# Editing a minibinder against a plasmid stabilization protein

The starting design was a 68-residue minibinder that laid its second helix against a mostly helical surface of the target, a plasmid stabilization system protein from a mine drainage metagenome. All structures and effects on binding described here came from computational prediction, not from laboratory experiments.

Target sequence: MATLRFTAPAREDLRALYAFIAADGPDRARTFAEKIYARCMLLTTHPLAGRARPEFSFVDQGLRSLPVRPIIVFYRYDELLDVVDIVRVVDGRRDLHTLFAD

Starting design: KKRLKVVVDPNGPATVVGVVTDDGEEVEVEEVDEEASEYYQQKAVFLAQLQFPPSKDGKTRTFYADFN

Binder F46 sat among target F6, L14, A33 and Y37, and binder L50 lay against target L14, R15 and Y18. Along the same helix, Y39 met target M41, K43 met target Y37, and L47 covered target A33 and E34. Each round was compared with the reference, the best design up to that point. Edited positions always belong to the binder.

## Round 1: V27→E/K43→Q/V45→I

Against the reference, this variant likely tied on binding and was not kept. Glutamine at 43 rested on target Y37 as lysine had, suggesting that the contact did not require a positive charge. Positions 27 and 45 stayed clear of the target, while binder Q49 gained a backbone hydrogen bond with target R15.

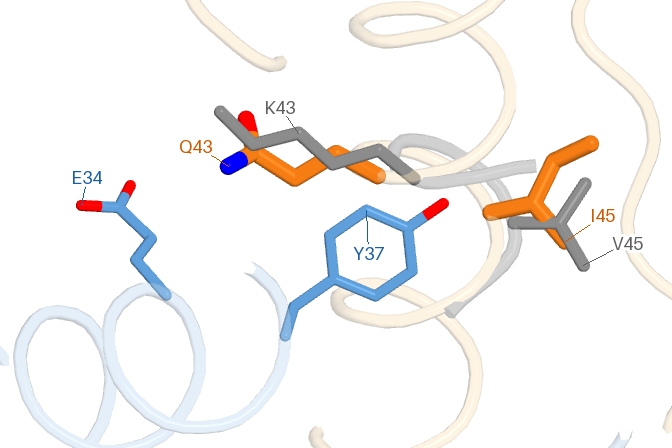
K43→Q/V45→I near target E34 and Y37, with old side chains in gray, new ones in orange and target residues in blue. Here and below, any dashes link polar atoms that lie close in one sampled model; the text counts only contacts that most of the models share.

## Round 2: K43→W/F46→I/Q49→D

Once these edits were in the sequence, predicted affinity was far lower, and the binder could not be placed reliably. Isoleucine lacks the ring that had spanned target F6, L14, A33 and Y37, and tryptophan added bulk beside target Y37. Either could have disturbed the fit, as could the new charge near target R15.

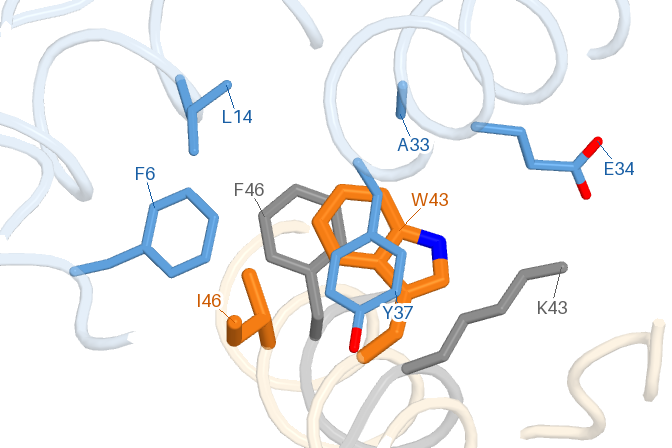
F46→I/K43→W with target F6, L14, A33 and Y37.

## Round 3: Q49→Y/L50→R/Q51→W

This variant was predicted to bind far more weakly than the reference, with no dependable binding position. Arginine put a positive charge where leucine had met target L14, R15 and Y18, plausibly an unfavorable exchange. Large aromatics also replaced two glutamines that had only grazed the target.

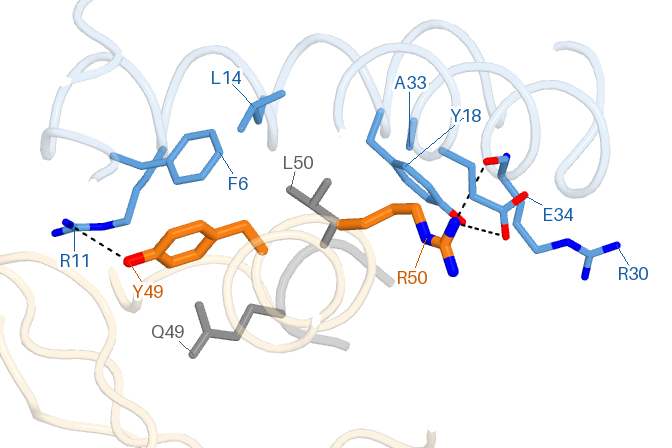
L50→R/Q49→Y with target R11, L14, Y18 and R30.

## Round 4: Y39→R/F46→E/L50→Q

With these edits in place, the binder fell far short of the reference in predicted binding, and its placement was uncertain. Side chains that had covered target M41 and the patch around target L14 all became charged or polar. Burying such groups costs them their hydration, which may explain the loss.

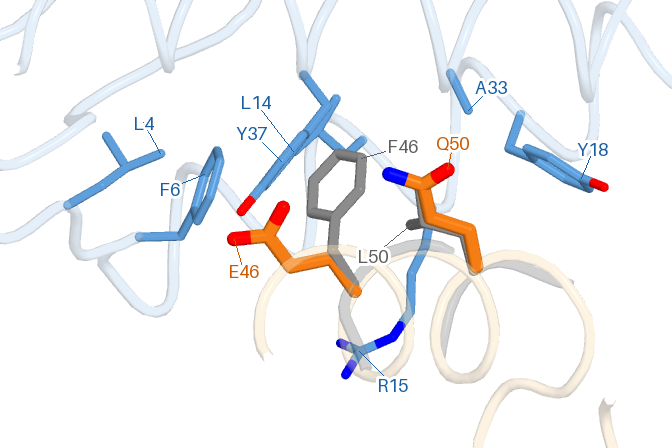
F46→E/L50→Q laid onto the earlier design's pose, with target F6, L14, Y18 and Y37.

## Round 5: E31→K/Q51→A/S55→T

Benchmarked against the reference, this variant ranked higher for predicted binding and became the new reference. Glutamine at 51 had only brushed target Y18 and R30, whereas alanine settled against the Y18 ring. Binder F63, on the fourth strand, also came to rest on target R30. A small methyl group may have allowed a closer approach, although the edits at 31 and 55, both without steady contacts, could have contributed.

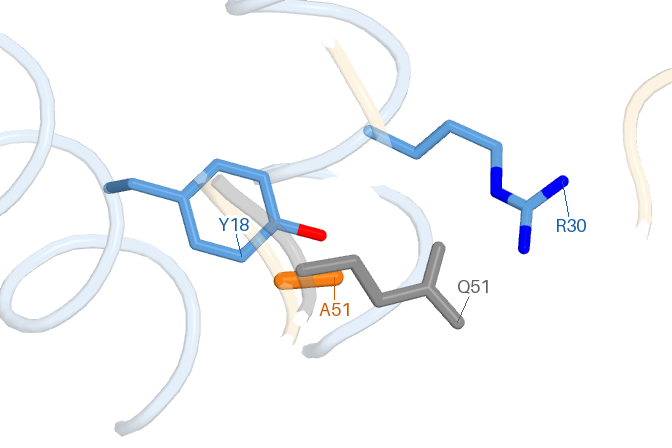
Q51→A with target Y18 and R30.

## Round 6: Y39→V/L50→A/P54→A

Against the new reference, these edits likely lost heavily on binding, leaving no trustworthy model of the complex. Valine offered less surface to target Y37 and M41, and alanine at 50 probably could not fill the space beside target L14 and Y18. The loop residue P54 had only skimmed target R15.

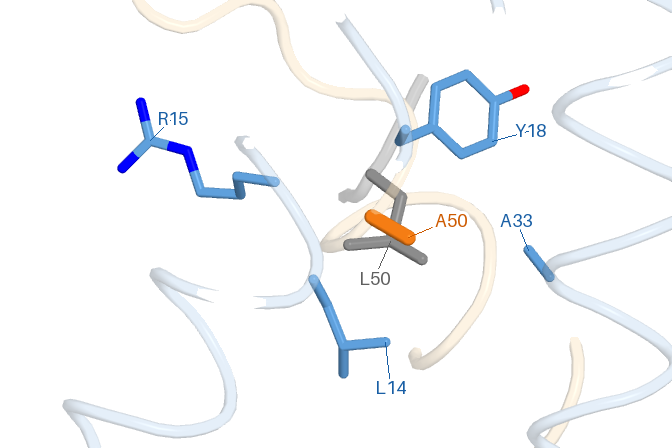
L50→A with target L14, R15, Y18 and A33.

## Round 7: K43→E/L47→V/F63→Y

Once these edits were made, expected affinity was far lower and the docking became uncertain. In the reference, binder K43 lay along target E34 and Y37, so glutamate may have introduced repulsion. Valine shortened the side chain over target A33 and E34, and tyrosine added a hydroxyl near target R30; the separate effects were unresolved.

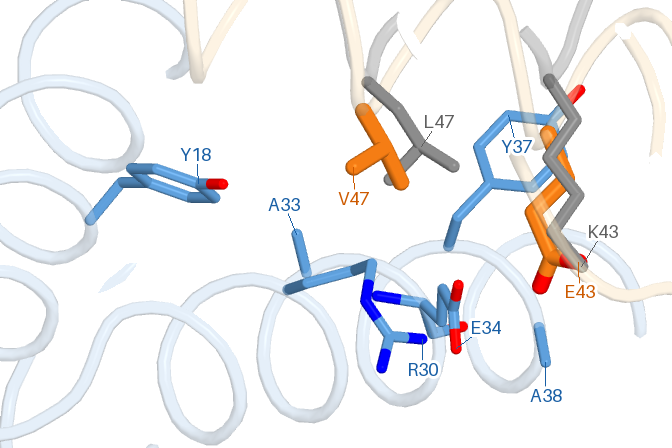
L47→V/K43→E with target A33, E34 and Y37.

## Round 8: Q42→L/F46→L/F63→Y

Compared with the reference, this variant was modelled as a far weaker binder with no settled orientation. Leucine kept position 46 hydrophobic but lacked the flat ring that had lain between target F6 and Y37. The accompanying edits altered a slight contact with target Y37 and the contact with target R30.

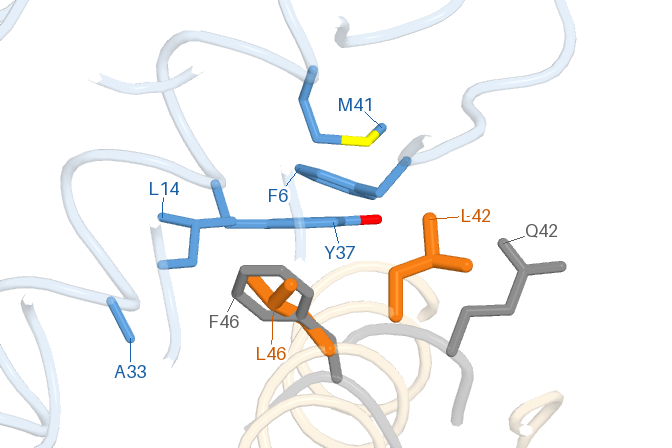
F46→L/Q42→L with target F6, L14, Y37 and M41.

## Round 9: F46→N/L47→M/A51→G

With these edits, the binder greatly underperformed the reference in predicted binding and could not be positioned with confidence. Asparagine brought a small polar group to the hydrophobic center, and methionine added flexibility over target A33 and E34. Glycine removed the methyl facing target Y18 and may also have weakened the helix.

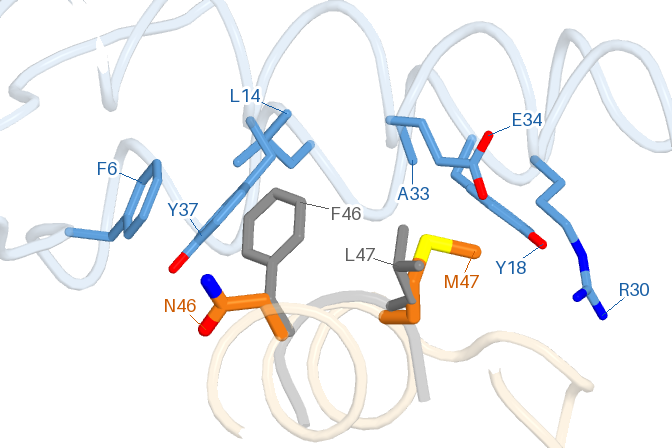
F46→N/L47→M laid onto the earlier design's pose, with target F6, L14, A33 and Y37.

## Round 10: Y39→V/L50→Y/Y64→D

Benchmarked against the reference, this variant ranked far lower for computed binding and had no reliable pose. Tyrosine may have been too bulky between target L14 and Y18, while valine again removed the ring beside target M41. Binder Y64 had made a backbone hydrogen bond with target R30, and aspartate could have unsettled its strand.

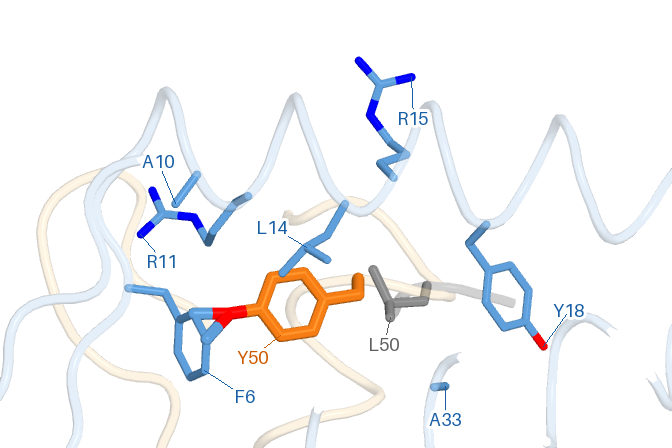
L50→Y with target L14, R15 and Y18.

## Round 11: Y39→V/K43→Q/P54→F

Against the reference, this combination likely lost by a wide margin on binding, and its placement was unclear. K43→Q had been tolerated in round 1, albeit in the starting design. That pointed tentatively to the lost tyrosine against target Y37 and M41, or to the bulky replacement of the loop proline near target R15.

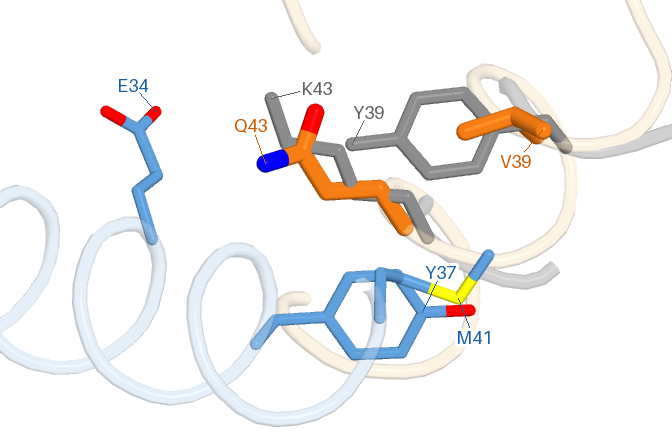
Y39→V/K43→Q with target E34, Y37 and M41.

## Round 12: Q42→Y/L47→N/L50→F

Once these edits were in, predicted affinity dropped sharply and no convincing complex emerged. Asparagine placed a polar group over target A33, and tyrosine added bulk near target Y37. Phenylalanine kept position 50 hydrophobic, but its rigid ring may have fitted less well than leucine between target L14 and Y18.

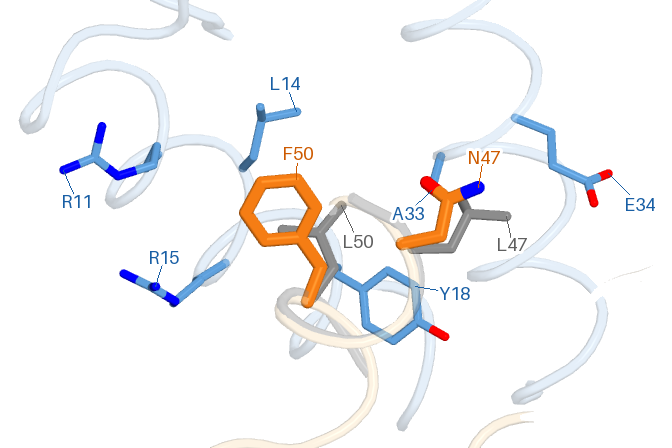
L50→F/L47→N laid onto the earlier design's pose, with target L14, Y18, A33 and E34.

## Round 13: Y39→K/A51→V/Y64→M

This variant was expected to bind far more weakly than the reference, and its orientation was doubtful. Lysine removed the aromatic surface facing target Y37 and M41, while valine may have crowded target Y18. Methionine changed the strand residue whose backbone had bonded to target R30.

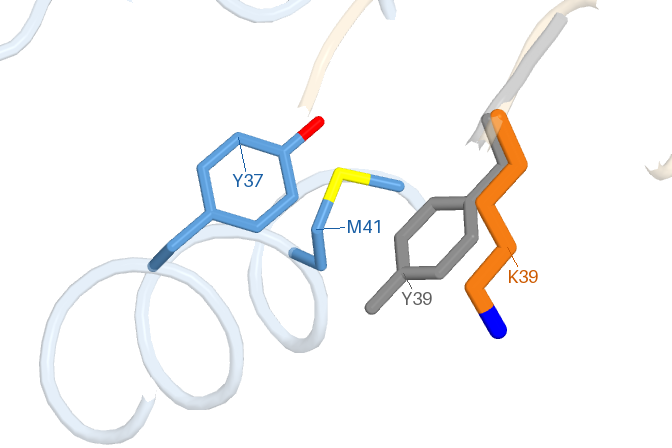
Y39→K with target Y37 and M41.

## Round 14: P13→K/V19→Y/L47→V

With these edits in place, the binder outperformed the reference in predicted binding and replaced it. Valine at 47 kept the contacts with target A33 and E34 and added target R30, while binder Q42 gained a hydrogen bond to target Y37. The shorter side chain may have seated the helix more closely, though the second-strand edits at 13 and 19, neither in steady contact, might have helped indirectly. The round 7 loss therefore more likely arose from the edits accompanying L47→V.

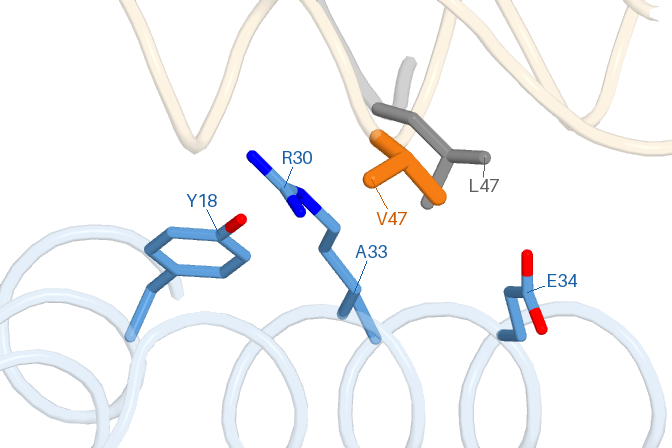
L47→V with target Y18, R30, A33 and E34.

## Round 15: F46→M/P54→S/F63→I

Benchmarked against the new reference, this variant ranked far lower for predicted binding. Methionine still reached target F6, A33 and Y37 but lost target L14, suggesting incomplete filling of the pocket. Serine gave up the faint contact with target R15, and isoleucine lost the contact with target R30.

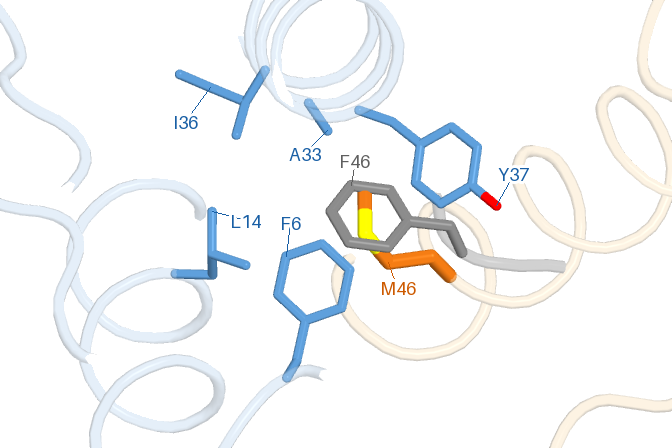
F46→M with target F6, L14, A33 and Y37.

## Round 16: F46→L/A51→G/P53→R

Against the reference, these edits likely lost badly on binding, and the binder had no well-defined position. The central ring and the methyl facing target Y18 were removed together. Arginine also replaced a loop proline near target R15, possibly adding charge repulsion.

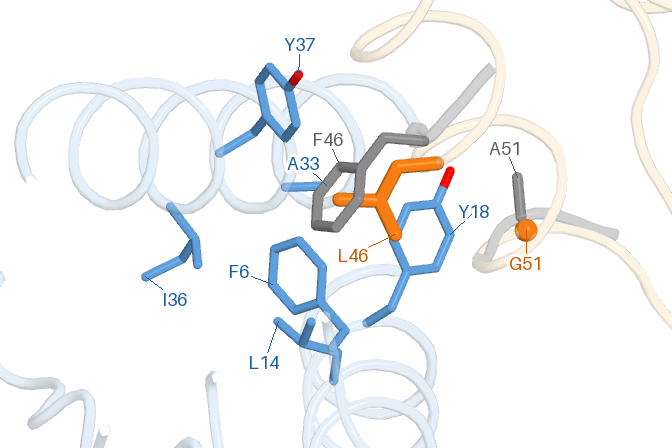
F46→L/A51→G with target F6, L14, Y18 and Y37.

## Round 17: K13→N/V47→Y/A51→I

Once these edits were present, predicted affinity was far lower, despite new polar contacts. Binder N13 hydrogen-bonded to target R11, Y47 hydrogen-bonded to target E34, and K43 formed a salt bridge with that glutamate. However, position 51 lost target Y18, positions 47 and 63 lost target R30, and binder Q42 lost its bond to target Y37. The larger side chains probably held this part of the helix away from the target.

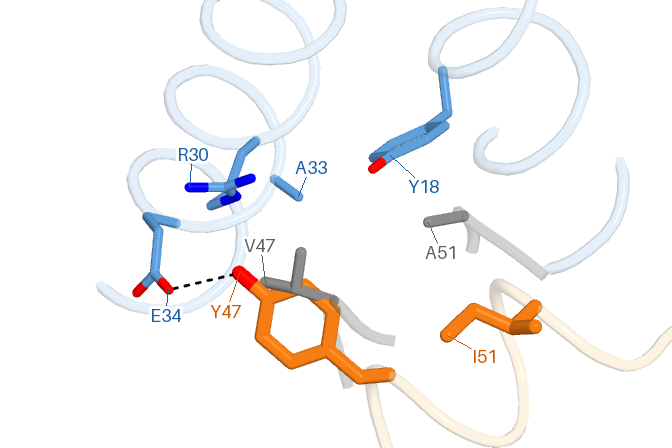
V47→Y/A51→I with target Y18, R30, A33 and E34.

## Round 18: K43→A/L50→D/A51→I

Relative to the reference, this variant was computed to bind far more weakly, with no credible docking. Alanine removed the long chain lying along target E34 and Y37, and isoleucine again added bulk at target Y18. Aspartate, although near target R15, was probably a poor substitute for leucine against target L14.

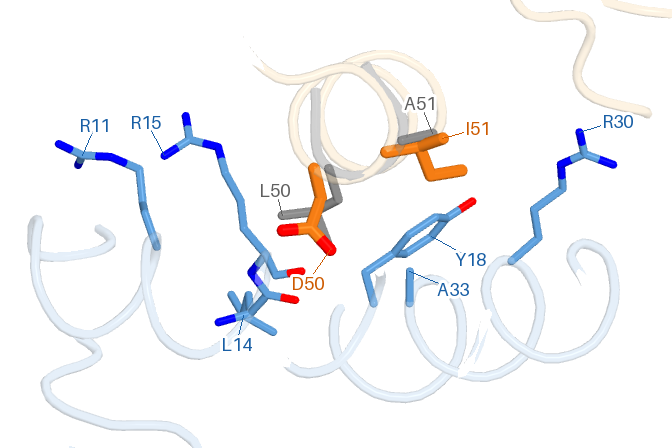
L50→D/A51→I laid onto the earlier design's pose, with target L14, R15 and Y18.

## Round 19: D22→E/Y40→T/D66→P

With these edits in place, the binder outperformed the reference in predicted binding, and all three were kept. Proline at 66, on the fourth strand, rested against target R30, where aspartate had made no steady contact, while binder F63 lost its contact with that arginine. Positions 22 and 40 stayed off the interface. This exchange of contacts did not clearly explain the gain.

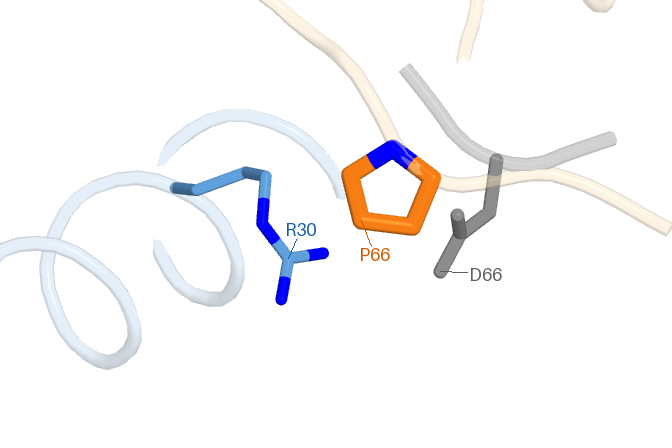
D66→P with target R30.

## The final design

The round 19 variant was the best overall, carrying the edits from rounds 5, 14 and 19. Its predicted binding was far better than that of the starting design, and its interface was modelled with confidence.

Final design: KKRLKVVVDPNGKATVVGYVTEDGEEVEVEKVDEEASEYTQQKAVFVAQLAFPPTKDGKTRTFYAPFN

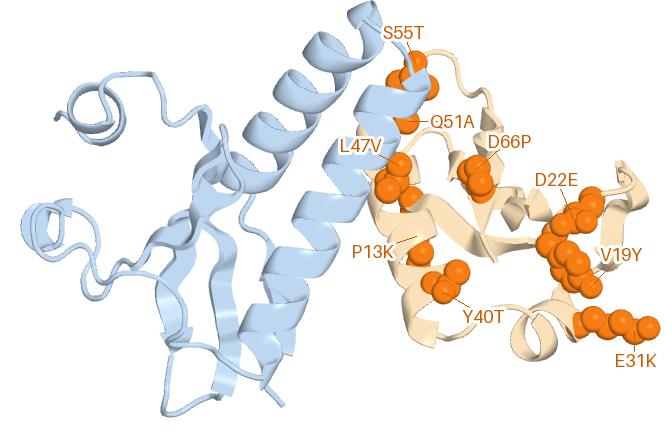
The final complex, with the target in pale blue, the binder in pale orange and side chains that differ from the start as orange spheres.

## What the predictions favored

The predictions favored a closely seated, largely hydrophobic helix face. Its center was binder F46, among target F6, L14, A33 and Y37, supported by L50 against target L14 and Y18 and by Y39 against target Y37 and M41. Every variant that replaced one of these three fared far worse, although each also carried other edits.

Small nonpolar side chains were favored alongside them: valine at 47, against target Y18, R30 and A33, and alanine at 51, against target Y18. Position 43 suited a long side chain along target E34 and Y37, with lysine retained and glutamine tolerated once. At the edge, binder P66 covered target R30.

The predictions argued against polar or charged groups at 46 and 50, aliphatic substitutes for the ring at 46, aromatics at 47 or 50, glycine or branched residues at 51, and an acid facing target E34. Extra hydrogen bonds did not appear to compensate for the loss of close packing.